Mutating a minibinder against a PhoB-like protein

The target is a bacterial putative transcriptional regulator, a PhoB-like protein.

Target sequence: MAKKFITSDLISKIEKLTKQRMSEQPVVSLDQFRDAHKKMNPQHILVIEDDETQRLSLKRILEAEGYTTLLAADSAELTAILDEERDVHLILMDIGLPWINGFELAEMMKQHPDLRKLPLVFLSAQAEPEDFARAREVGAADYIKKPFDIEKLKQVVADLLSQPK

Starting binder: MTAEERRNRREYRRLFERGAQLHLLAYFEAGNNKALEKEALRIRKAFIRRFKRERDPRRQRRIARRYDRRFDRLERKIARAIAA

Folding the sequences together gives this model.
Amino acid sequence: MAKKFITSDLISKIEKLTKQRMSEQPVVSLDQFRDAHKKMNPQHILVIEDDETQRLSLKRILEAEGYTTLLAADSAELTAILDEERDVHLILMDIGLPWINGFELAEMMKQHPDLRKLPLVFLSAQAEPEDFARAREVGAADYIKKPFDIEKLKQVVADLLSQPK
Amino acid sequence: MTAEERRNRREYRRLFERGAQLHLLAYFEAGNNKALEKEALRIRKAFIRRFKRERDPRRQRRIARRYDRRFDRLERKIARAIAA
């Protein structure tokens, strides 16, 4: 029988981490300046989704809105992206990954100093009350049921990326 | 599909998940221990390749048992690294 490494000790480590506050740069600009800046310095969305069709659909939807997508289908692609030291501005994560429980992955990422401050949005085929409660416990910013409404997805992402944390 | 083939598919999925979990644990919890992360990735890649190349269900079962033991050893290394 396989041993599990994700234990109550991991949860305790997550609980002990102090919320880190970074200096915020004031962004005061005209709408035209913000639009030009977005085109020159697109915001990066990390998409963690194992299904190729859904991953490519998300890429197409989000890149049409001017974002850059960083796509991870498995743990190796995920850590390769994280090691590249690129800016990530939002995390979009499937809960039902075949290689890890998405809530457990979110807990790991929320303990990482550079990732804990990023808005995280779950995608899920399930919408049970305990799933919503668990998403809130890990600090998710939103929860989108699959099959997702494209306009709702775009609205959630835009809202989260336009607000200070 | 035979009972043996169904068992091998379940074992593949379990070990696929186990390999990813150990890799992520090494990455997020073992800190700057890049050697353990690279070992985890190597073992995971080798398992996937060997299991998928093999068409004989009995040999697939032997591959799964071998890599389950490899993951046991890796798990202990990671646990020691976290405790240090």

All structures and binding effects described here are inferred by computation rather than observed in experiments.

What happens when the starting binder, our first parent, receives Y27→L + E29→M + E75→Y? Y27 rests against target T79, L82 and D83 and hydrogen-bonds to D83, while neither glutamate has a steady partner. The combination is predicted to be strongly deleterious. No reliable bound arrangement emerges. Losing the tyrosine's ring and hydroxyl is a plausible cause, but the three mutations cannot be separated.

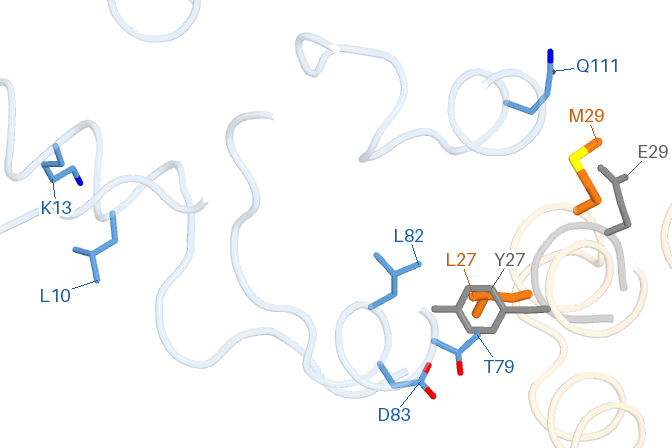
Y27→L and E29→M near target T79, L82, D83 and Q111, with old side chains gray, new ones orange and target residues blue. The close-ups each come from a single predicted structure, whose polar contacts are dashed; the discussion ignores those that don't recur across predictions.

What about E75→F alone, at a position on the binder's third helix with no lasting target contact? This is predicted to be neutral, and the parent stays. The phenylalanine finds no partner either, which probably explains the result, although binder L24 loses contact with target M108.

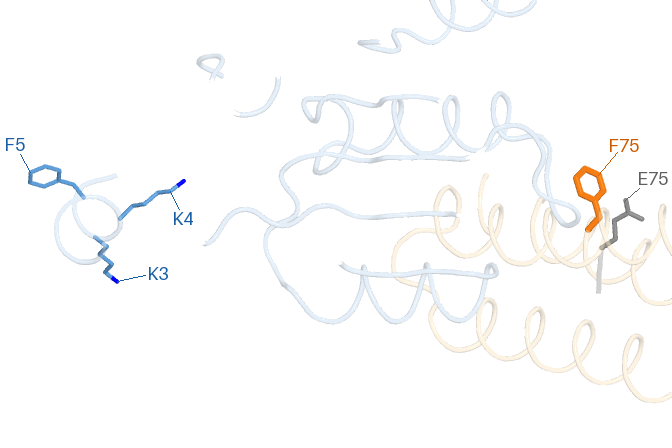
E75→F with target K3, K4 and F5.

How does A20→F + L25→W + K34→H fare? On the first helix, A20 touches target W99 and L25 touches target M108; on the second, K34 forms a salt bridge with target D83. Binding is predicted to weaken greatly, and the binder cannot be placed with confidence. The large rings may crowd the interface, and losing the charge pair may also matter.

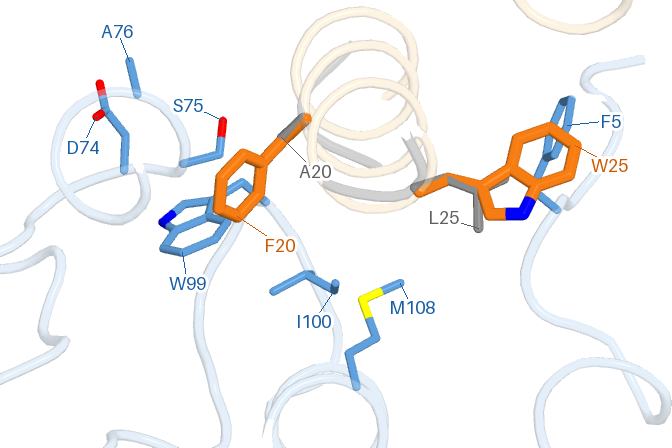
A20→F and L25→W laid onto the parent's pose, near target W99, I100 and M108.

Binder E17 only grazes target P98 and W99, so what does E17→V do? It is predicted to be deleterious. Valine does settle against W99, so the contacts do not explain the loss. One possibility is that its beta-branched side chain suits the helix poorly.

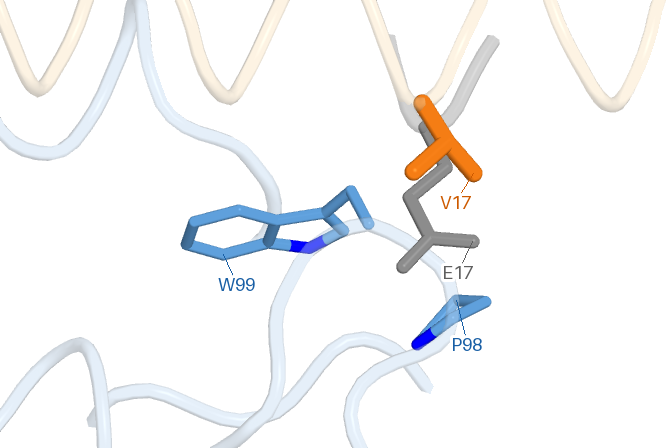
E17→V beside target P98 and W99.

What follows from L24→F, where the leucine sits among target S75, W99 and M108? The mutation is predicted to weaken binding sharply, leaving no trustworthy model of the complex. Both side chains are hydrophobic, so the likely problem is shape: a broad, rigid ring may not fit where leucine does.

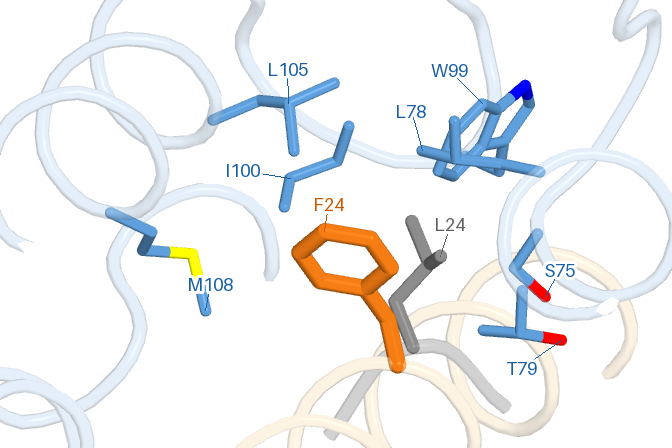
L24→F among target S75, L78, W99, I100 and M108.

And E29→Y, replacing a first-helix glutamate that has no steady hold on the target? It is predicted to be beneficial, and this variant becomes the parent. The tyrosine lies against target M108 and Q111, probably extending the buried surface with a ring well suited to covering methionine.

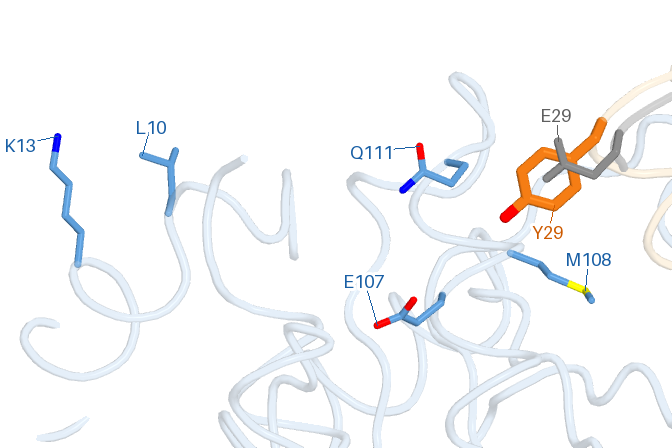
E29→Y near target E107, M108 and Q111.

What should we expect from E17→I + A20→R + Y27→F? In this parent, E17 and A20 both touch target W99, and Y27 retains its contacts with target T79, L82 and D83. The set is predicted to be highly deleterious, and its placement is uncertain. Arginine may be too bulky at position 20, and phenylalanine lacks the hydroxyl that bonds to D83, but neither is tested alone.

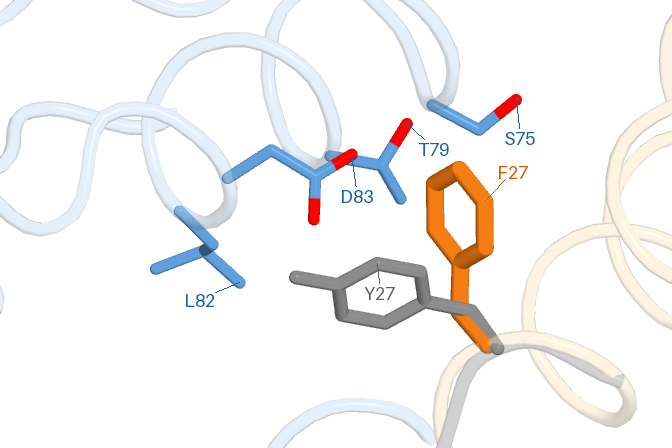
Y27→F laid onto the parent's pose, near target S75, T79, L82 and D83.

Does L25→T change anything, given that the leucine leans on target M108? The change is predicted to be neutral and is not kept. Threonine only brushes M108, suggesting that close packing here is dispensable, perhaps because binder L24, F28 and Y29 also cover that methionine.

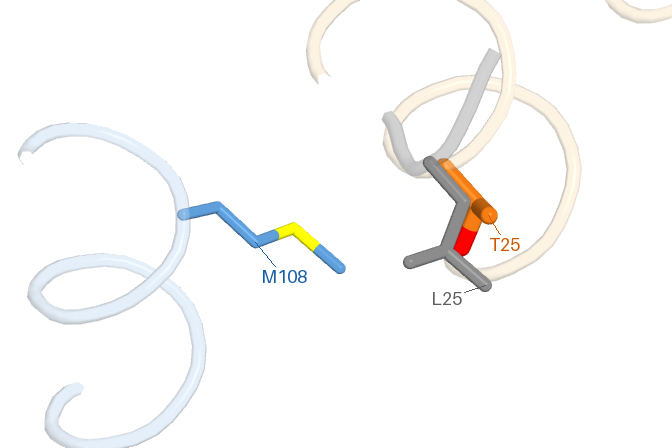
L25→T beside target M108.

What does A20→G do, removing the methyl group that meets target W99? It is predicted to strengthen binding, and joins Y29 in the parent. Glycine makes only glancing contact with target S75 and W99, but elsewhere binder Q21 reaches target E104, binder L24 reaches target I100, and binder R44 forms a salt bridge with target D74. Glycine usually costs helix stability, yet here it may let the helix sit closer.

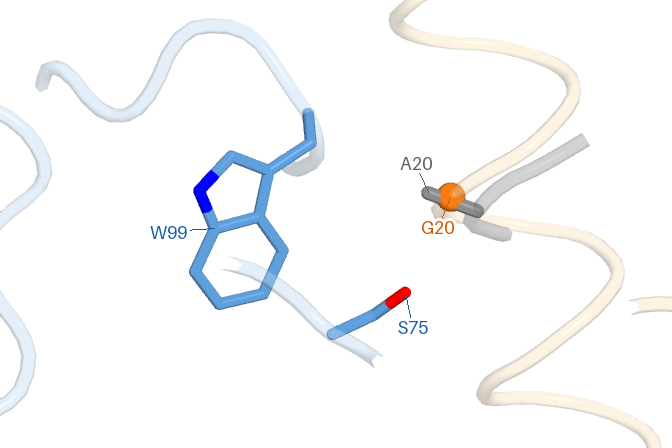
A20→G beside target S75 and W99.

How about the charge reversal R50→E, at a second-helix position with no regular target partner? Predicted binding is essentially unchanged, and the parent stays. The glutamate makes no steady contact either, so this charge is probably too distant to matter.

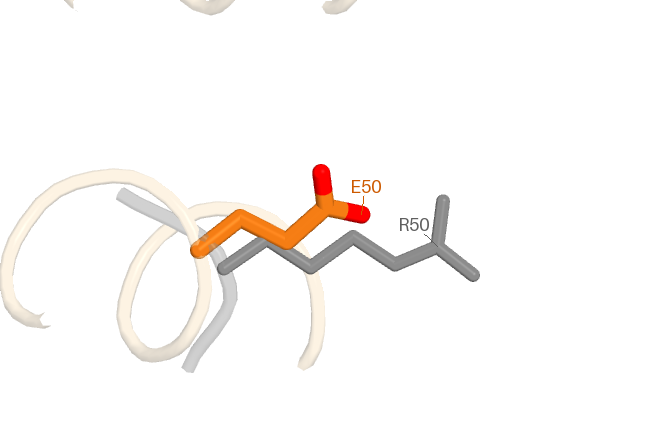
R50→E, with no target residue close enough to draw.

Binder E37 hydrogen-bonds to target T79 while lying near the like charge of target D83; what comes of E37→D? Binding is predicted to weaken. Aspartate, one methylene shorter, loses the hydrogen bond but stays near D83, apparently keeping the repulsion without the compensation.

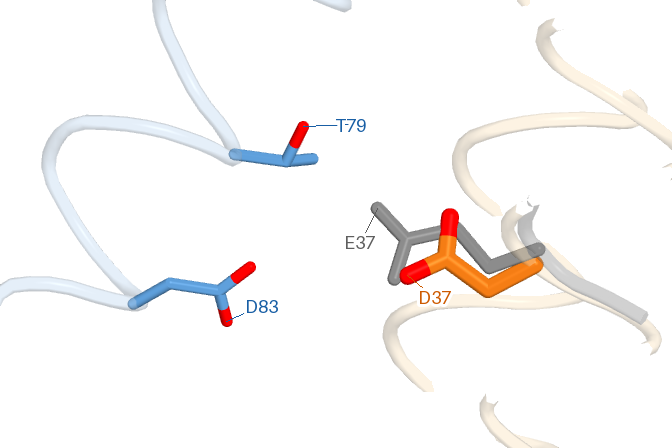
E37→D with target T79 and D83.

Where does E17→R + Y27→D + F28→N lead? E17 skims target residues P98 to N101, Y27 holds target T79, L82 and D83, and F28 nestles among target L82, L105, M108, M109, H112 and L115. This round is predicted to be severely deleterious, with no dependable bound structure. Small polar groups would plausibly leave the hydrophobic patch uncovered, and aspartate could repel D83, though each mutation's share is unknown.

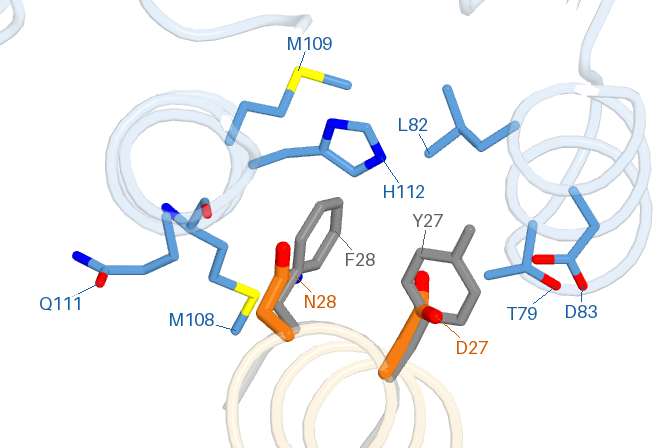
F28→N and Y27→D laid onto the parent's pose, near target L82, D83, M108 and H112.

What is the effect of Q21→G + R44→A + R70→K? Q21 touches target I100 and hydrogen-bonds to target E104, R44 pairs with target D74, and R70 has no steady partner. Together they are predicted to be neutral, and none is kept. G21 only skims target W99, I100 and M108, the salt bridge disappears, and binder L24 leaves M108. The contacts do not explain this tolerance, although exposed polar pairs often contribute little because water competes for them.

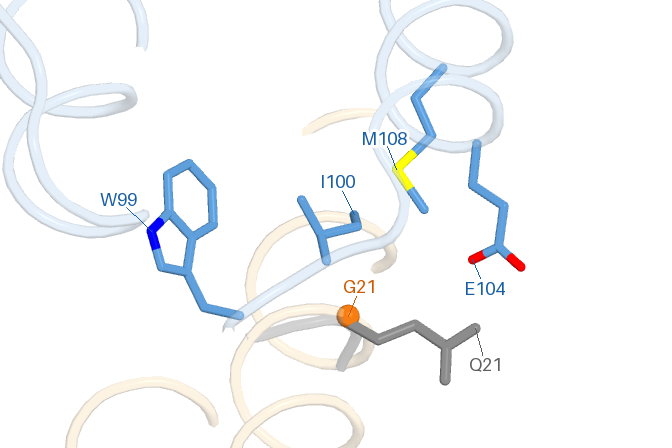
Q21→G near target W99, I100, E104 and M108.

What happens with F16→Q, whose original ring lies against target P98 and W99? It is predicted to be neutral, leaving the parent in place. Glutamine keeps the P98 contact and gives up W99, so the ring seems to add little.

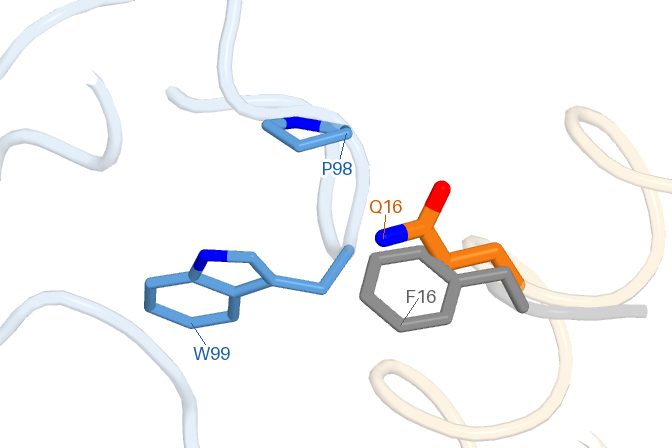
F16→Q beside target P98 and W99.

Does R13→K matter, at a first-helix position without a persistent target contact? Binding is predicted to stay about the same, and the parent is retained. Lysine preserves the charge and also finds no partner. The salt bridge between binder R44 and target D74 is lost, again suggesting that it is dispensable.

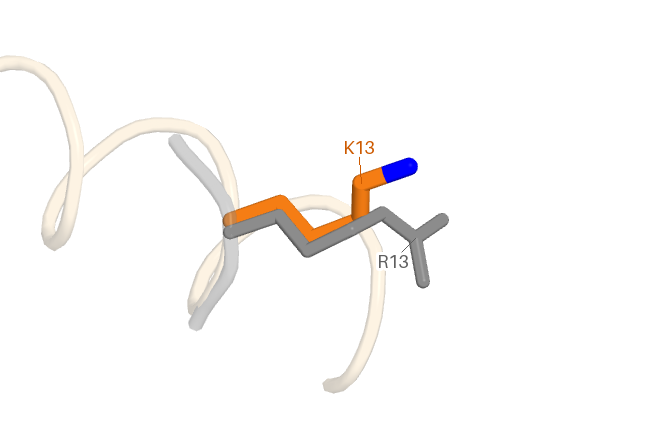
R13→K, with no target residue near enough to show.

How does L24→F behave in the parent carrying G20 and Y29, where the leucine touches target S75, W99, I100 and M108? It is again predicted to be strongly deleterious, and no convincing complex forms. The same result in two backgrounds supports the inference that this site cannot accommodate the ring.

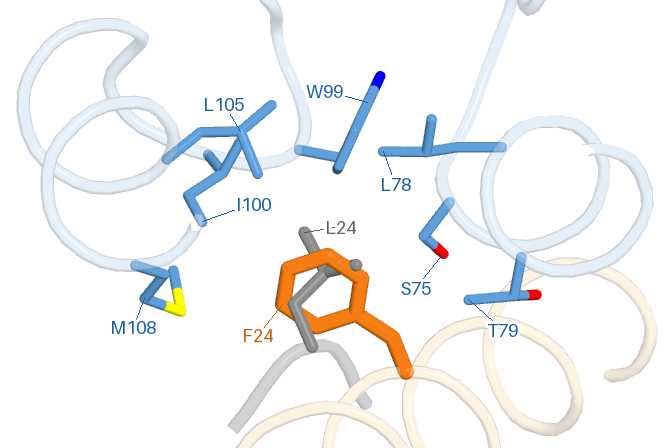
L24→F surrounded by target S75, W99, I100, L105 and M108.

What do we get from F16→Q + L41→D + R50→E? F16 contacts target P98 and W99, L41 on the second helix contacts target A76, and R50 has no steady partner. The combination is predicted to be beneficial, and all three are carried forward. Q16 keeps P98, D41 scarcely reaches A76, and E50 remains free. Binder E17 gains a backbone-to-backbone hydrogen bond with target P98 and contact with target I100, while binder R44 loses its salt bridge. A small shift in seating may be responsible. Since the other two mutations are each neutral alone, L41→D is implicated, but it may depend on their company.

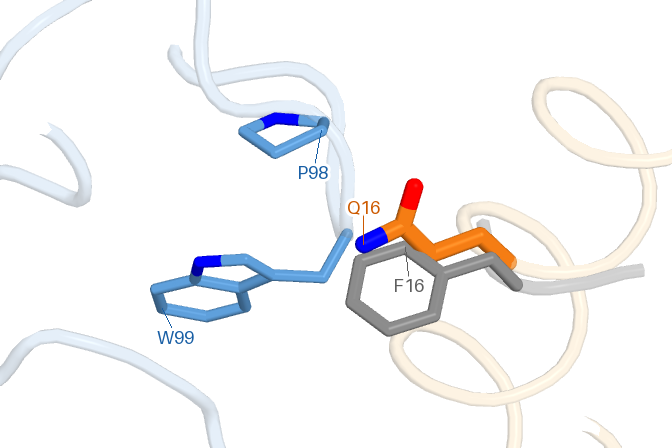
F16→Q with target P98 and W99.

That variant is the best overall, carrying F16→Q + A20→G + E29→Y + L41→D + R50→E, and it is predicted to bind far better than the start.

Final binder: MTAEERRNRREYRRLQERGGQLHLLAYFYAGNNKALEKEADRIRKAFIREFKRERDPRRQRRIARRYDRRFDRLERKIARAIAA

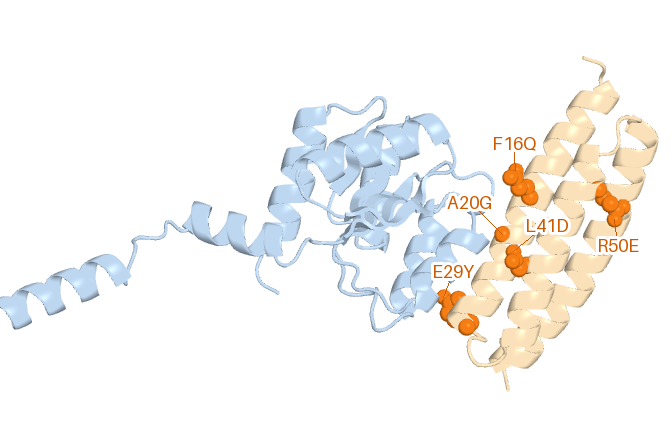
The whole final complex, with the target pale blue, the binder pale orange and side chains that differ from the start as orange spheres.

What, then, does this target want from a binder? The predictions favor an interface carried by the first helix. Leucine at 24 fits among target S75, W99, I100 and M108, glycine at 20 seems to allow a close approach beside W99, and tyrosine at 29 adds cover over M108. They also favor keeping Y27 against target T79, L82 and D83, and F28 against target L82, M108, H112 and L115, although these two are changed only in combinations.

Around that core, the best model has binder H23 hydrogen-bonded to target S75, binder K34 paired with target D83, and the backbone of binder E17 bonded to target P98. Glutamate is favored over valine at 17 and over aspartate at 37, though E37's hydrogen bond to target T79 is absent from the final model. Binder positions 13, 16, 50 and 75 tolerate the single substitutions tried, and 25 accepts threonine. Above all, the predictions argue against phenylalanine at 24, and against combinations that put bulk at 20 or strip the aromatic rings from 27 and 28.